# Side-chain choices in a minibinder against a VOC domain-containing protein

The target is a VOC domain-containing protein from Streptosporangiales, or possibly one domain of it: MLISSLLTVTVPVTDQERALGFYTRVLGFEVRTDNPFPMGRWLTVAPEGAATTLLLASWFPSMAPIGGLVVGAPDLDALAARLQEHGTAFQGPSEEAWGRQLLFHDPFGNGFVVSQT

The starting design is a 93-residue minibinder: SNYGNLSNEEIVKIKEEEKKKIEALAEKVFDRLKADPKVSERDIFLLYNRVMIPYQRAVAIAEKAKKGKATPEEKDQFVASLKQAMKILEANQ

A model of the two together, with the target as the first chain:
Amino acid sequence: MLISSLLTVTVPVTDQERALGFYTRVLGFEVRTDNPFPMGRWLTVAPEGAATTLLLASWFPSMAPIGGLVVGAPDLDALAARLQEHGTAFQGPSEEAWGRQLLFHDPFGNGFVVSQT
Amino acid sequence: SNYGNLSNEEIVKIKEEEKKKIEALAEKVFDRLKADPKVSERDIFLLYNRVMIPYQRAVAIAEKAKKGKATPEEKDQFVASLKQAMKILEANQ
């Protein structure tokens, strides 16, 4: 095996404090690292127990938003209610040939495709 | 020589001293690179990540040392990680 894991995925954000708020308070992710540094914090978040983190990076401003990060959720109706409660636009939940899914974007335009697990 | 014999208090002190040096050098390096039209944002991003991966490892070990829980192996890793971050920055001065 040449590559053994995905450690972190860069998610471009223009405001790390605003990003931290969305990912923790709206999506319920935990902070894995938050180390201050010139040009920006090394700020990673992830769902509890997840091995791969998201790096909420502000030092690459020309990076295009991620088109769609595929994630799993056990209860899309609960997720939809949470997103609606916090004013986050979303599409679905919808029934697809491969199962139920829900789509939303974070405040910076990064897209998420949520598959019900 | 083995750095595992350092006390947890010594690790924390070294981290605070080296943090100042690393941050000052990083500011100088990245300010220069951002001003250089021949250097792409992607190159700066990759360099930042190359520095921060070892640096954040050292920071994490220092947090364990604050709790009295850094092992001798972690103390060796702490010193190696700080040296790696500094070496990368110095090579890009």
């Amino acid at each position: 095996m040449l590559i053994s894991s995905l450690l972190t995925v860069t998610v471009p954000v223009t405001d790390q404090e605003r990003a931290l708020g969305f990912y923790t308070r709206v999506l319920g992710f935990e902070v894995r690292t938050d180390n201050p540094f010139p040009m920006g914090r090394w700020l990673t978040v992830a769902p509890e127990g997840a091995a791969t983190t998201l790096l909420l990076a502000s030092w690459f401003p020309s990076m295009a938003p991620i088109g769609g990060l595929v994630v799993g959720a056990p209860d899309l109706d609960a997720l939809a209610a949470r997103l609606q409660e916090h004013g986050t636009a979303f599409q679905g939940p919808s029934e697809e040939a491969w199962g139920r899914q829900l789509l939303f974007h974070d405040p910076f335009g990064n897209g998420f495709v949520v598959s019900q697990t | 020589s083995n750095y595992g014999n350092l006390s947890n208090e010594e690790i924390v002190k070294i981290k605070e001293e080296e943090k100042k040096k690393i941050e000052a050098l990083a500011e100088k390096v990245f300010d220069r690179l951002k001003a250089d039209p021949k250097v792409s944002e992607r190159d700066i991003f990759l360099l930042y990540n190359r520095v921060m991966i070892p640096y954040q490892r050292a920071v994490a070990i220092a947090e364990k040392a604050k709790k009295g829980k850094a092992t001798p192996e972690e103390k060796d890793q702490f010193v190696a990680s700080l040296k790696q971050a500094m070496k990368i920055l110095e090579a890009n001065q």

The site is largely hydrophobic. Target loops supply F37, P38, M39, W59, F60, P61 and the polar S62, while strands supply W42 and the polar T10, T33 and N35. The binder's first helix lies against target F37 to M39, and its second runs across the wider site.

All effects on binding described here, like the structures themselves, are computed predictions and not laboratory measurements. Each round makes one mutation in the parent sequence, meaning the best design so far.

## Round 1: F30→R

Can arginine stand in for this phenylalanine in the binder's first helix?

Prediction: The mutation is expected to be very harmful. Binder F30 rests against target M39, whereas the variant cannot be placed reliably on the target. A charged group probably suits this nonpolar contact poorly. F30 stays.

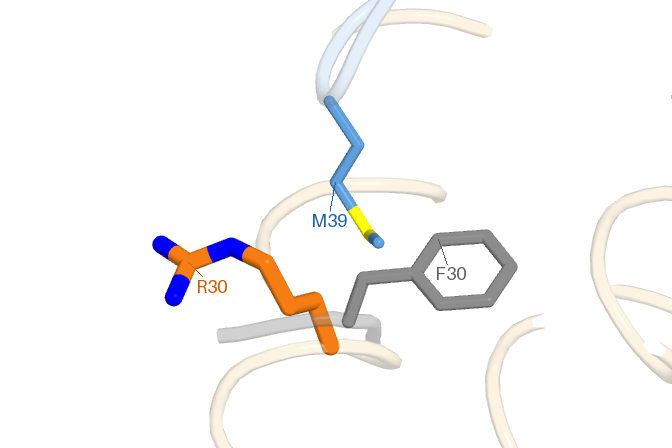
F30→R laid onto the parent's pose near target M39, with the old side chain gray, the new one orange and target residues blue. Dashes in these pictures mark polar contacts in a single prediction; the text follows the consensus of the predictions, so the two can differ.

## Round 2: M52→N

What happens when a methionine in the binder's second helix becomes a shorter, polar asparagine?

Prediction: The modelled interface improves. Binder N52 still touches target F37 and W42, and binder Q56 gains a hydrogen bond to target N35. Binder I22 and V51 lose contact with target F37, as does binder N49 with target W42. The shorter side chain may let the helix settle into a position that favors the new bond. N52 joins the parent sequence.

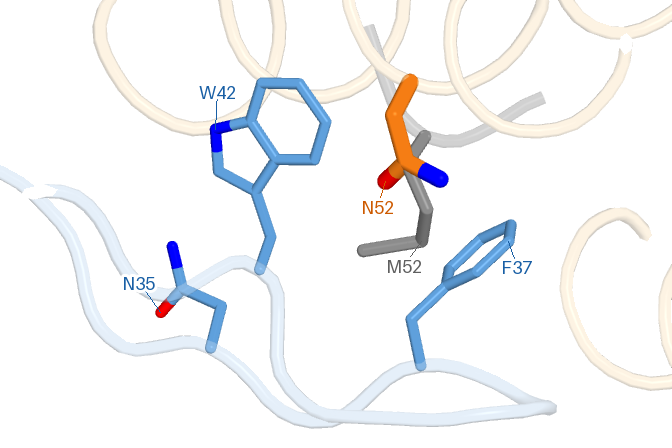
M52→N with target N35, F37 and W42.

## Round 3: Q56→F

How does an aromatic ring fare one turn farther along that helix?

Prediction: Modelled affinity decreases. Binder F56 keeps the contact with target W42 and also lies against T33, N35 and F37, but it cannot hydrogen-bond to N35 as glutamine does. Broader packing apparently fails to make up for glutamine's polar fit, so Q56 remains.

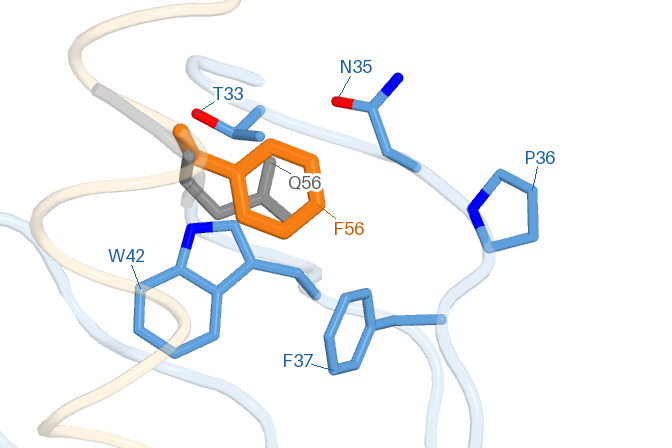
Q56→F among target T33, N35, F37 and W42.

## Round 4: Y48→F

Does the hydroxyl of binder Y48, in the second helix, matter?

Prediction: Removing it is expected to be harmless. The hydrogen bond to the backbone of target G40 disappears, but the ring still meets target F37, M39, W42 and W59. Binder N49 gains a hydrogen bond to target W59, which may compensate. With no clear advantage, the mutation is set aside.

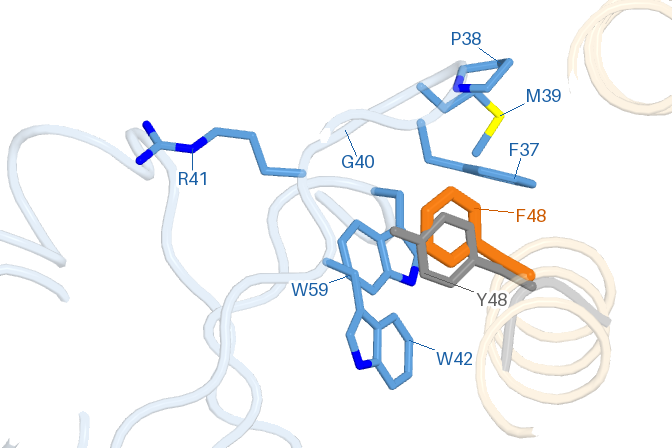
Y48→F with target F37, M39, G40, W42 and W59.

## Round 5: E41→W

What if tryptophan replaces the glutamate near the start of the binder's second helix?

Prediction: Computed affinity decreases sharply. Binder E41 lies against target F60 and P61 and hydrogen-bonds to both the backbone and side chain of S62. No dependable bound arrangement emerges for the variant, plausibly because a bulky indole cannot accept those bonds as a carboxylate does. E41 is retained.

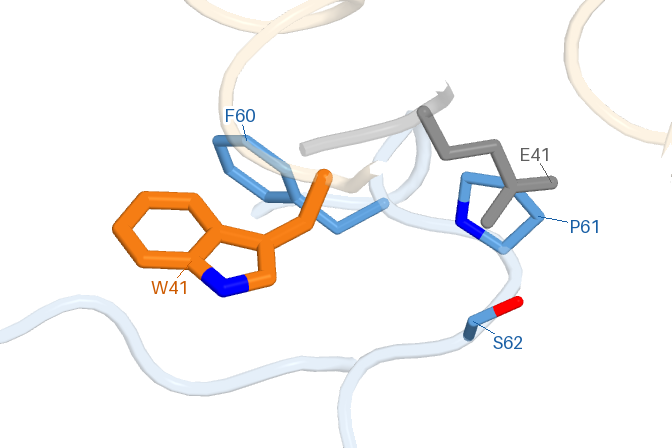
E41→W beside target F60, P61 and S62.

## Round 6: F45→L

One turn along, what comes of trading the binder's phenylalanine for leucine?

Prediction: The modelled interface deteriorates. Leucine touches target T10 and F60, just as phenylalanine does. Nearby contacts shift, with binder E41 losing target P61 and binder R42 losing target F60, but others form, so the cause is unclear. The parent sequence is unchanged.

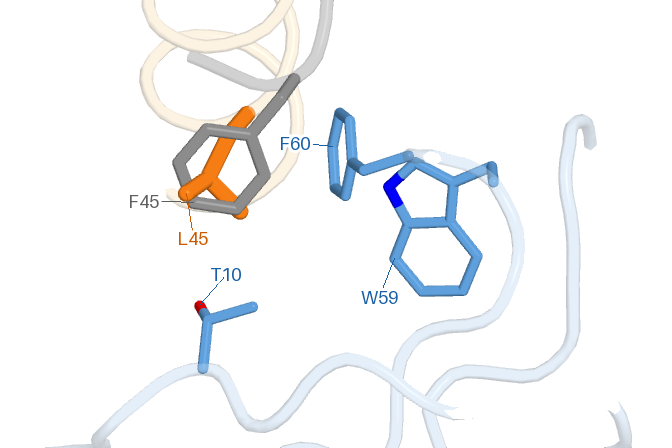
F45→L with target T10, W59 and F60.

## Round 7: Y48→N

Suppose the whole ring at binder position 48 gives way to a small amide: what follows?

Prediction: This mutation is expected to boost binding. Asparagine keeps target F37, M39 and W59 within reach, while giving up W42 and the bond to G40. Binder N49 and I53 now touch target W42, and N49 hydrogen-bonds to target W59. That bond also appears with Y48→F, so it is unlikely to explain the gain alone, and reduced bulk may help the helix fit. N48 is carried forward.

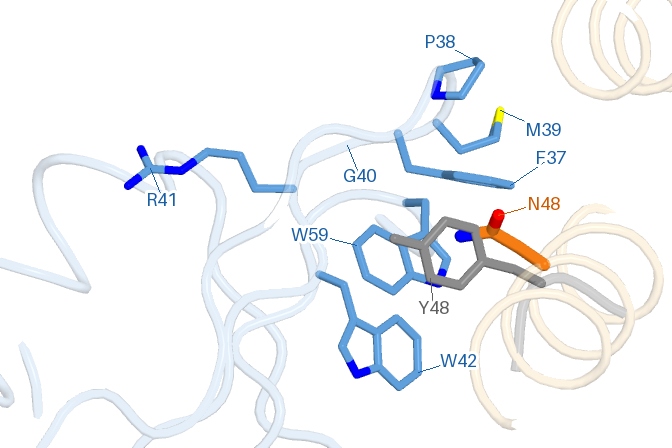
Y48→N with target F37, M39, G40, W42 and W59.

## Round 8: Q56→R

Is a longer, positively charged side chain suited to binder position 56?

Prediction: Arginine is expected to diminish binding greatly. Glutamine bonds to target N35 and leans on W42, whereas the variant's placement is too uncertain to assign contacts. Arginine's length or charge may be hard to accommodate here. The parent sequence keeps Q56.

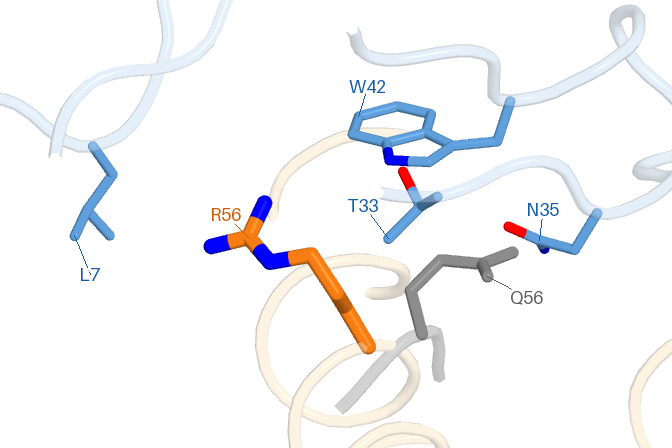
Q56→R near target L7, T33, N35 and W42.

## Round 9: N49→E

What does a negative charge do at position 49 of the binder's second helix?

Prediction: Computed affinity holds about level. Glutamate keeps the contact with target W42, reaches L55, and hydrogen-bonds to T10 in place of W59, while binder N48 loses touch with target F37. The exchanges seem to cancel out, and N49 stays.

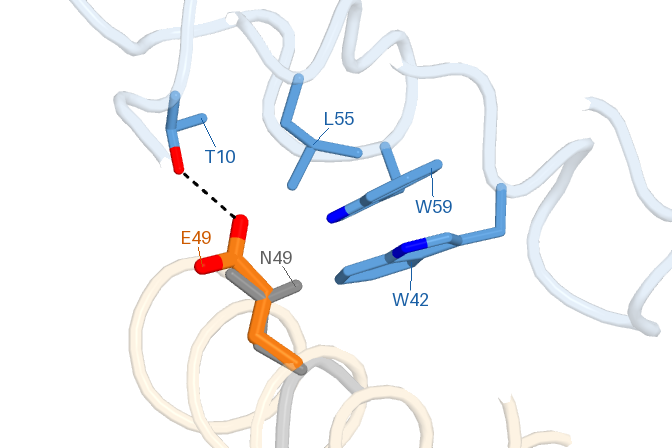
N49→E among target T10, W42, L55 and W59.

## Round 10: R42→L

Does the binder need the charge of R42, early in its second helix?

Prediction: Leucine is expected to be harmless, though no improvement. Both side chains lie against target F60, which suggests that this contact relies on nonpolar atoms more than on charge. Binder I53 loses target W42 at little apparent cost. The mutation is not adopted.

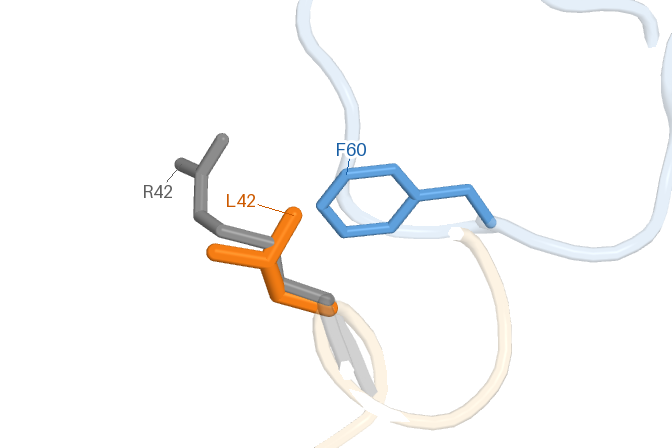
R42→L beside target F60.

## Round 11: E41→M

Can methionine, flexible and close to glutamate in size, serve at binder position 41?

Prediction: The modelled interface deteriorates severely. Methionine makes no lasting contact with the target, giving up both the bonds to S62 and the packing against F60 and P61. Together with the tryptophan result, this points to the carboxylate's hydrogen bonding as the important feature. E41 remains.

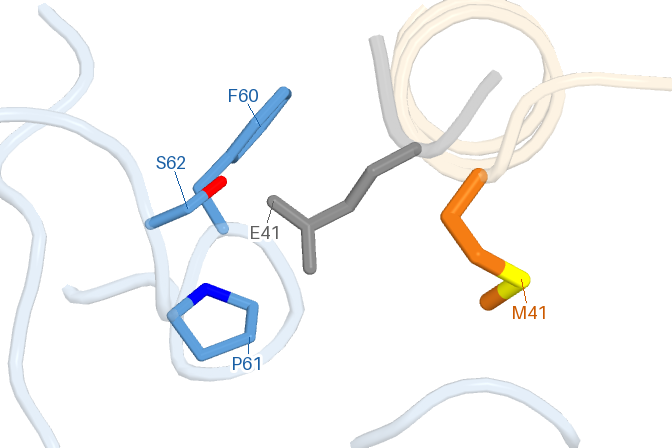
E41→M with target F60, P61 and S62.

## Round 12: I44→Y

How does the binder respond to a larger, aromatic residue at position 44 of its second helix?

Prediction: Tyrosine is expected to be very harmful. Isoleucine only grazes target M39, and tyrosine makes fuller contact with it, but binder A26 parts from target P38. The ring may push the first helix away from that target loop, although these small contact changes hardly explain so large an effect. I44 is kept.

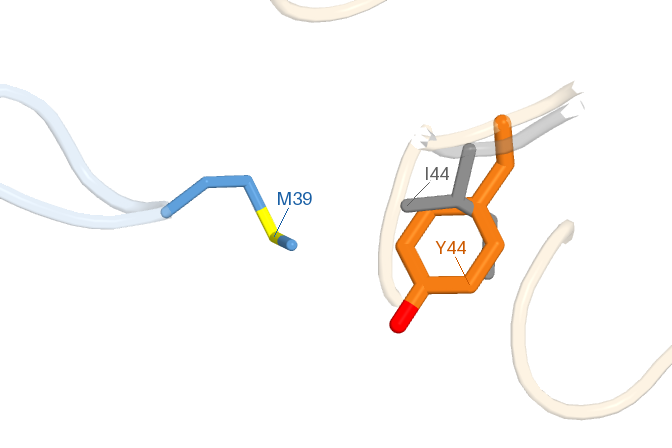
I44→Y beside target M39.

## Round 13: F45→G

What happens if binder position 45 has no side chain at all?

Prediction: Modelled affinity increases. Phenylalanine contacts target T10, W59 and F60, while glycine merely brushes W59 and F60. Target F60 changes partners, leaving binder E41 and R42 for L46 and N49. Removing the side chain may open room for this arrangement in a way that leucine, tried in an earlier parent sequence, does not. G45 is carried forward.

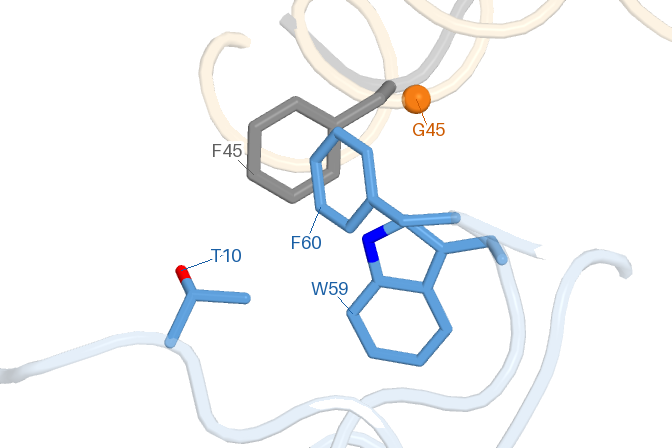
F45→G with target T10, W59 and F60.

## Round 14: G45→W

And what if the same position takes the largest side chain?

Prediction: A steep decrease in computed affinity follows. Tryptophan touches target T10, W59 and F60, and F60 returns from binder L46 and N49 to E41 and R42. This reversal supports the idea that the target's aromatic loop residues fit better with open space here. G45 stays.

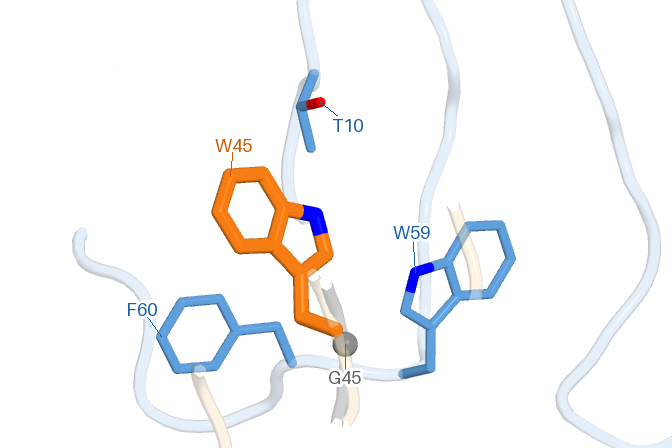
G45→W with target T10, W59 and F60.

## Round 15: N48→G

How does glycine fare at binder position 48?

Prediction: It is expected to diminish binding strongly. Asparagine's contacts with target F37, M39 and W59 shrink to a faint touch on M39, and binder K34 loses M39 as well. This position seems to need some side chain, and another glycine so near binder G45 may also destabilize the helix. N48 is retained.

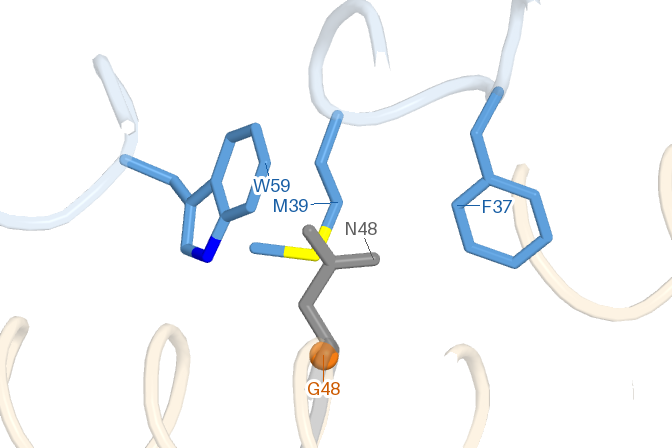
N48→G among target F37, M39 and W59.

## Round 16: Q56→H

Can histidine, a ring able to hydrogen-bond, replace binder Q56?

Prediction: The modelled interface deteriorates. Histidine keeps both a hydrogen bond to target N35 and the contact with W42, so the contacts alone do not explain the loss. Glutamine's flexible amide may offer better geometry than a rigid ring. Q56 remains.

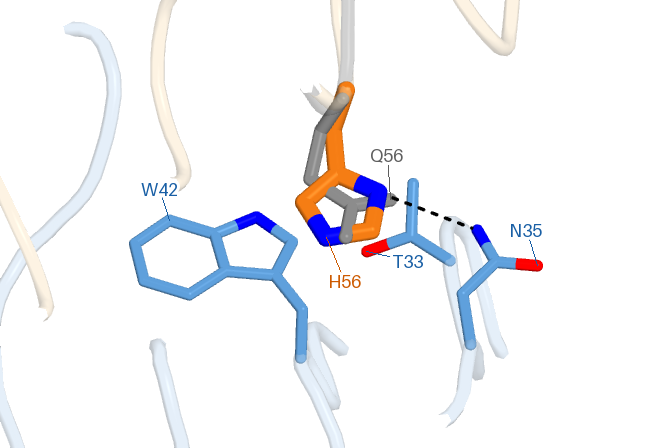
Q56→H near target T33, N35 and W42.

## The resulting design

The best design of the series carries M52→N + Y48→N + F45→G. Its interface is modelled with confidence, and it is predicted to bind far better than the starting design.

Its sequence is: SNYGNLSNEEIVKIKEEEKKKIEALAEKVFDRLKADPKVSERDIGLLNNRVNIPYQRAVAIAEKAKKGKATPEEKDQFVASLKQAMKILEANQ

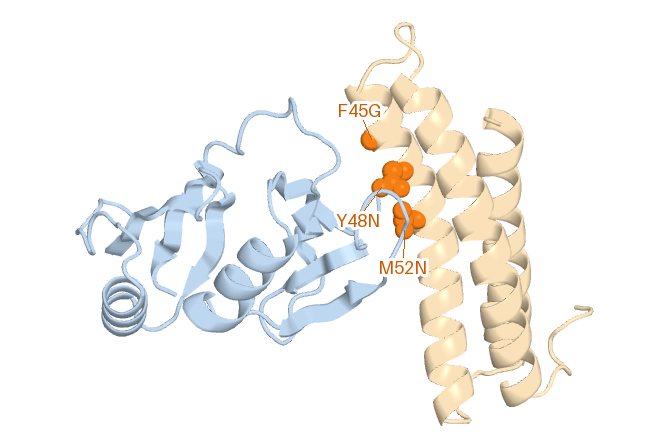
The whole final complex, with the target pale blue, the binder pale orange and the side chains that differ from the start as orange spheres.

## What does this target want from a binder?

The predictions favor a second helix held by polar contacts at either end of the site, with binder E41 bonding to target S62 and binder Q56 to target N35. Every replacement tried at those positions is predicted to be harmful. Target M39 is best served by the nonpolar binder residues F30 and I44, while binder A26, V51 and Y55, which are not varied here, cover target F37.

Between the polar anchors, the predictions favor small binder residues facing the target's aromatic rings: glycine at 45, with L46 and N49 meeting target F60, and asparagine at 48 and 52. Binder positions 42 and 49 appear more forgiving, accepting leucine and glutamate respectively.

The predictions argue against arginine at binder position 30 or 56, rings at 56, tyrosine at 44, leucine or large aromatics at 45, glycine at 48 and loss of the carboxylate at 41. On this surface, a side chain that touches more of the target does not necessarily increase predicted affinity.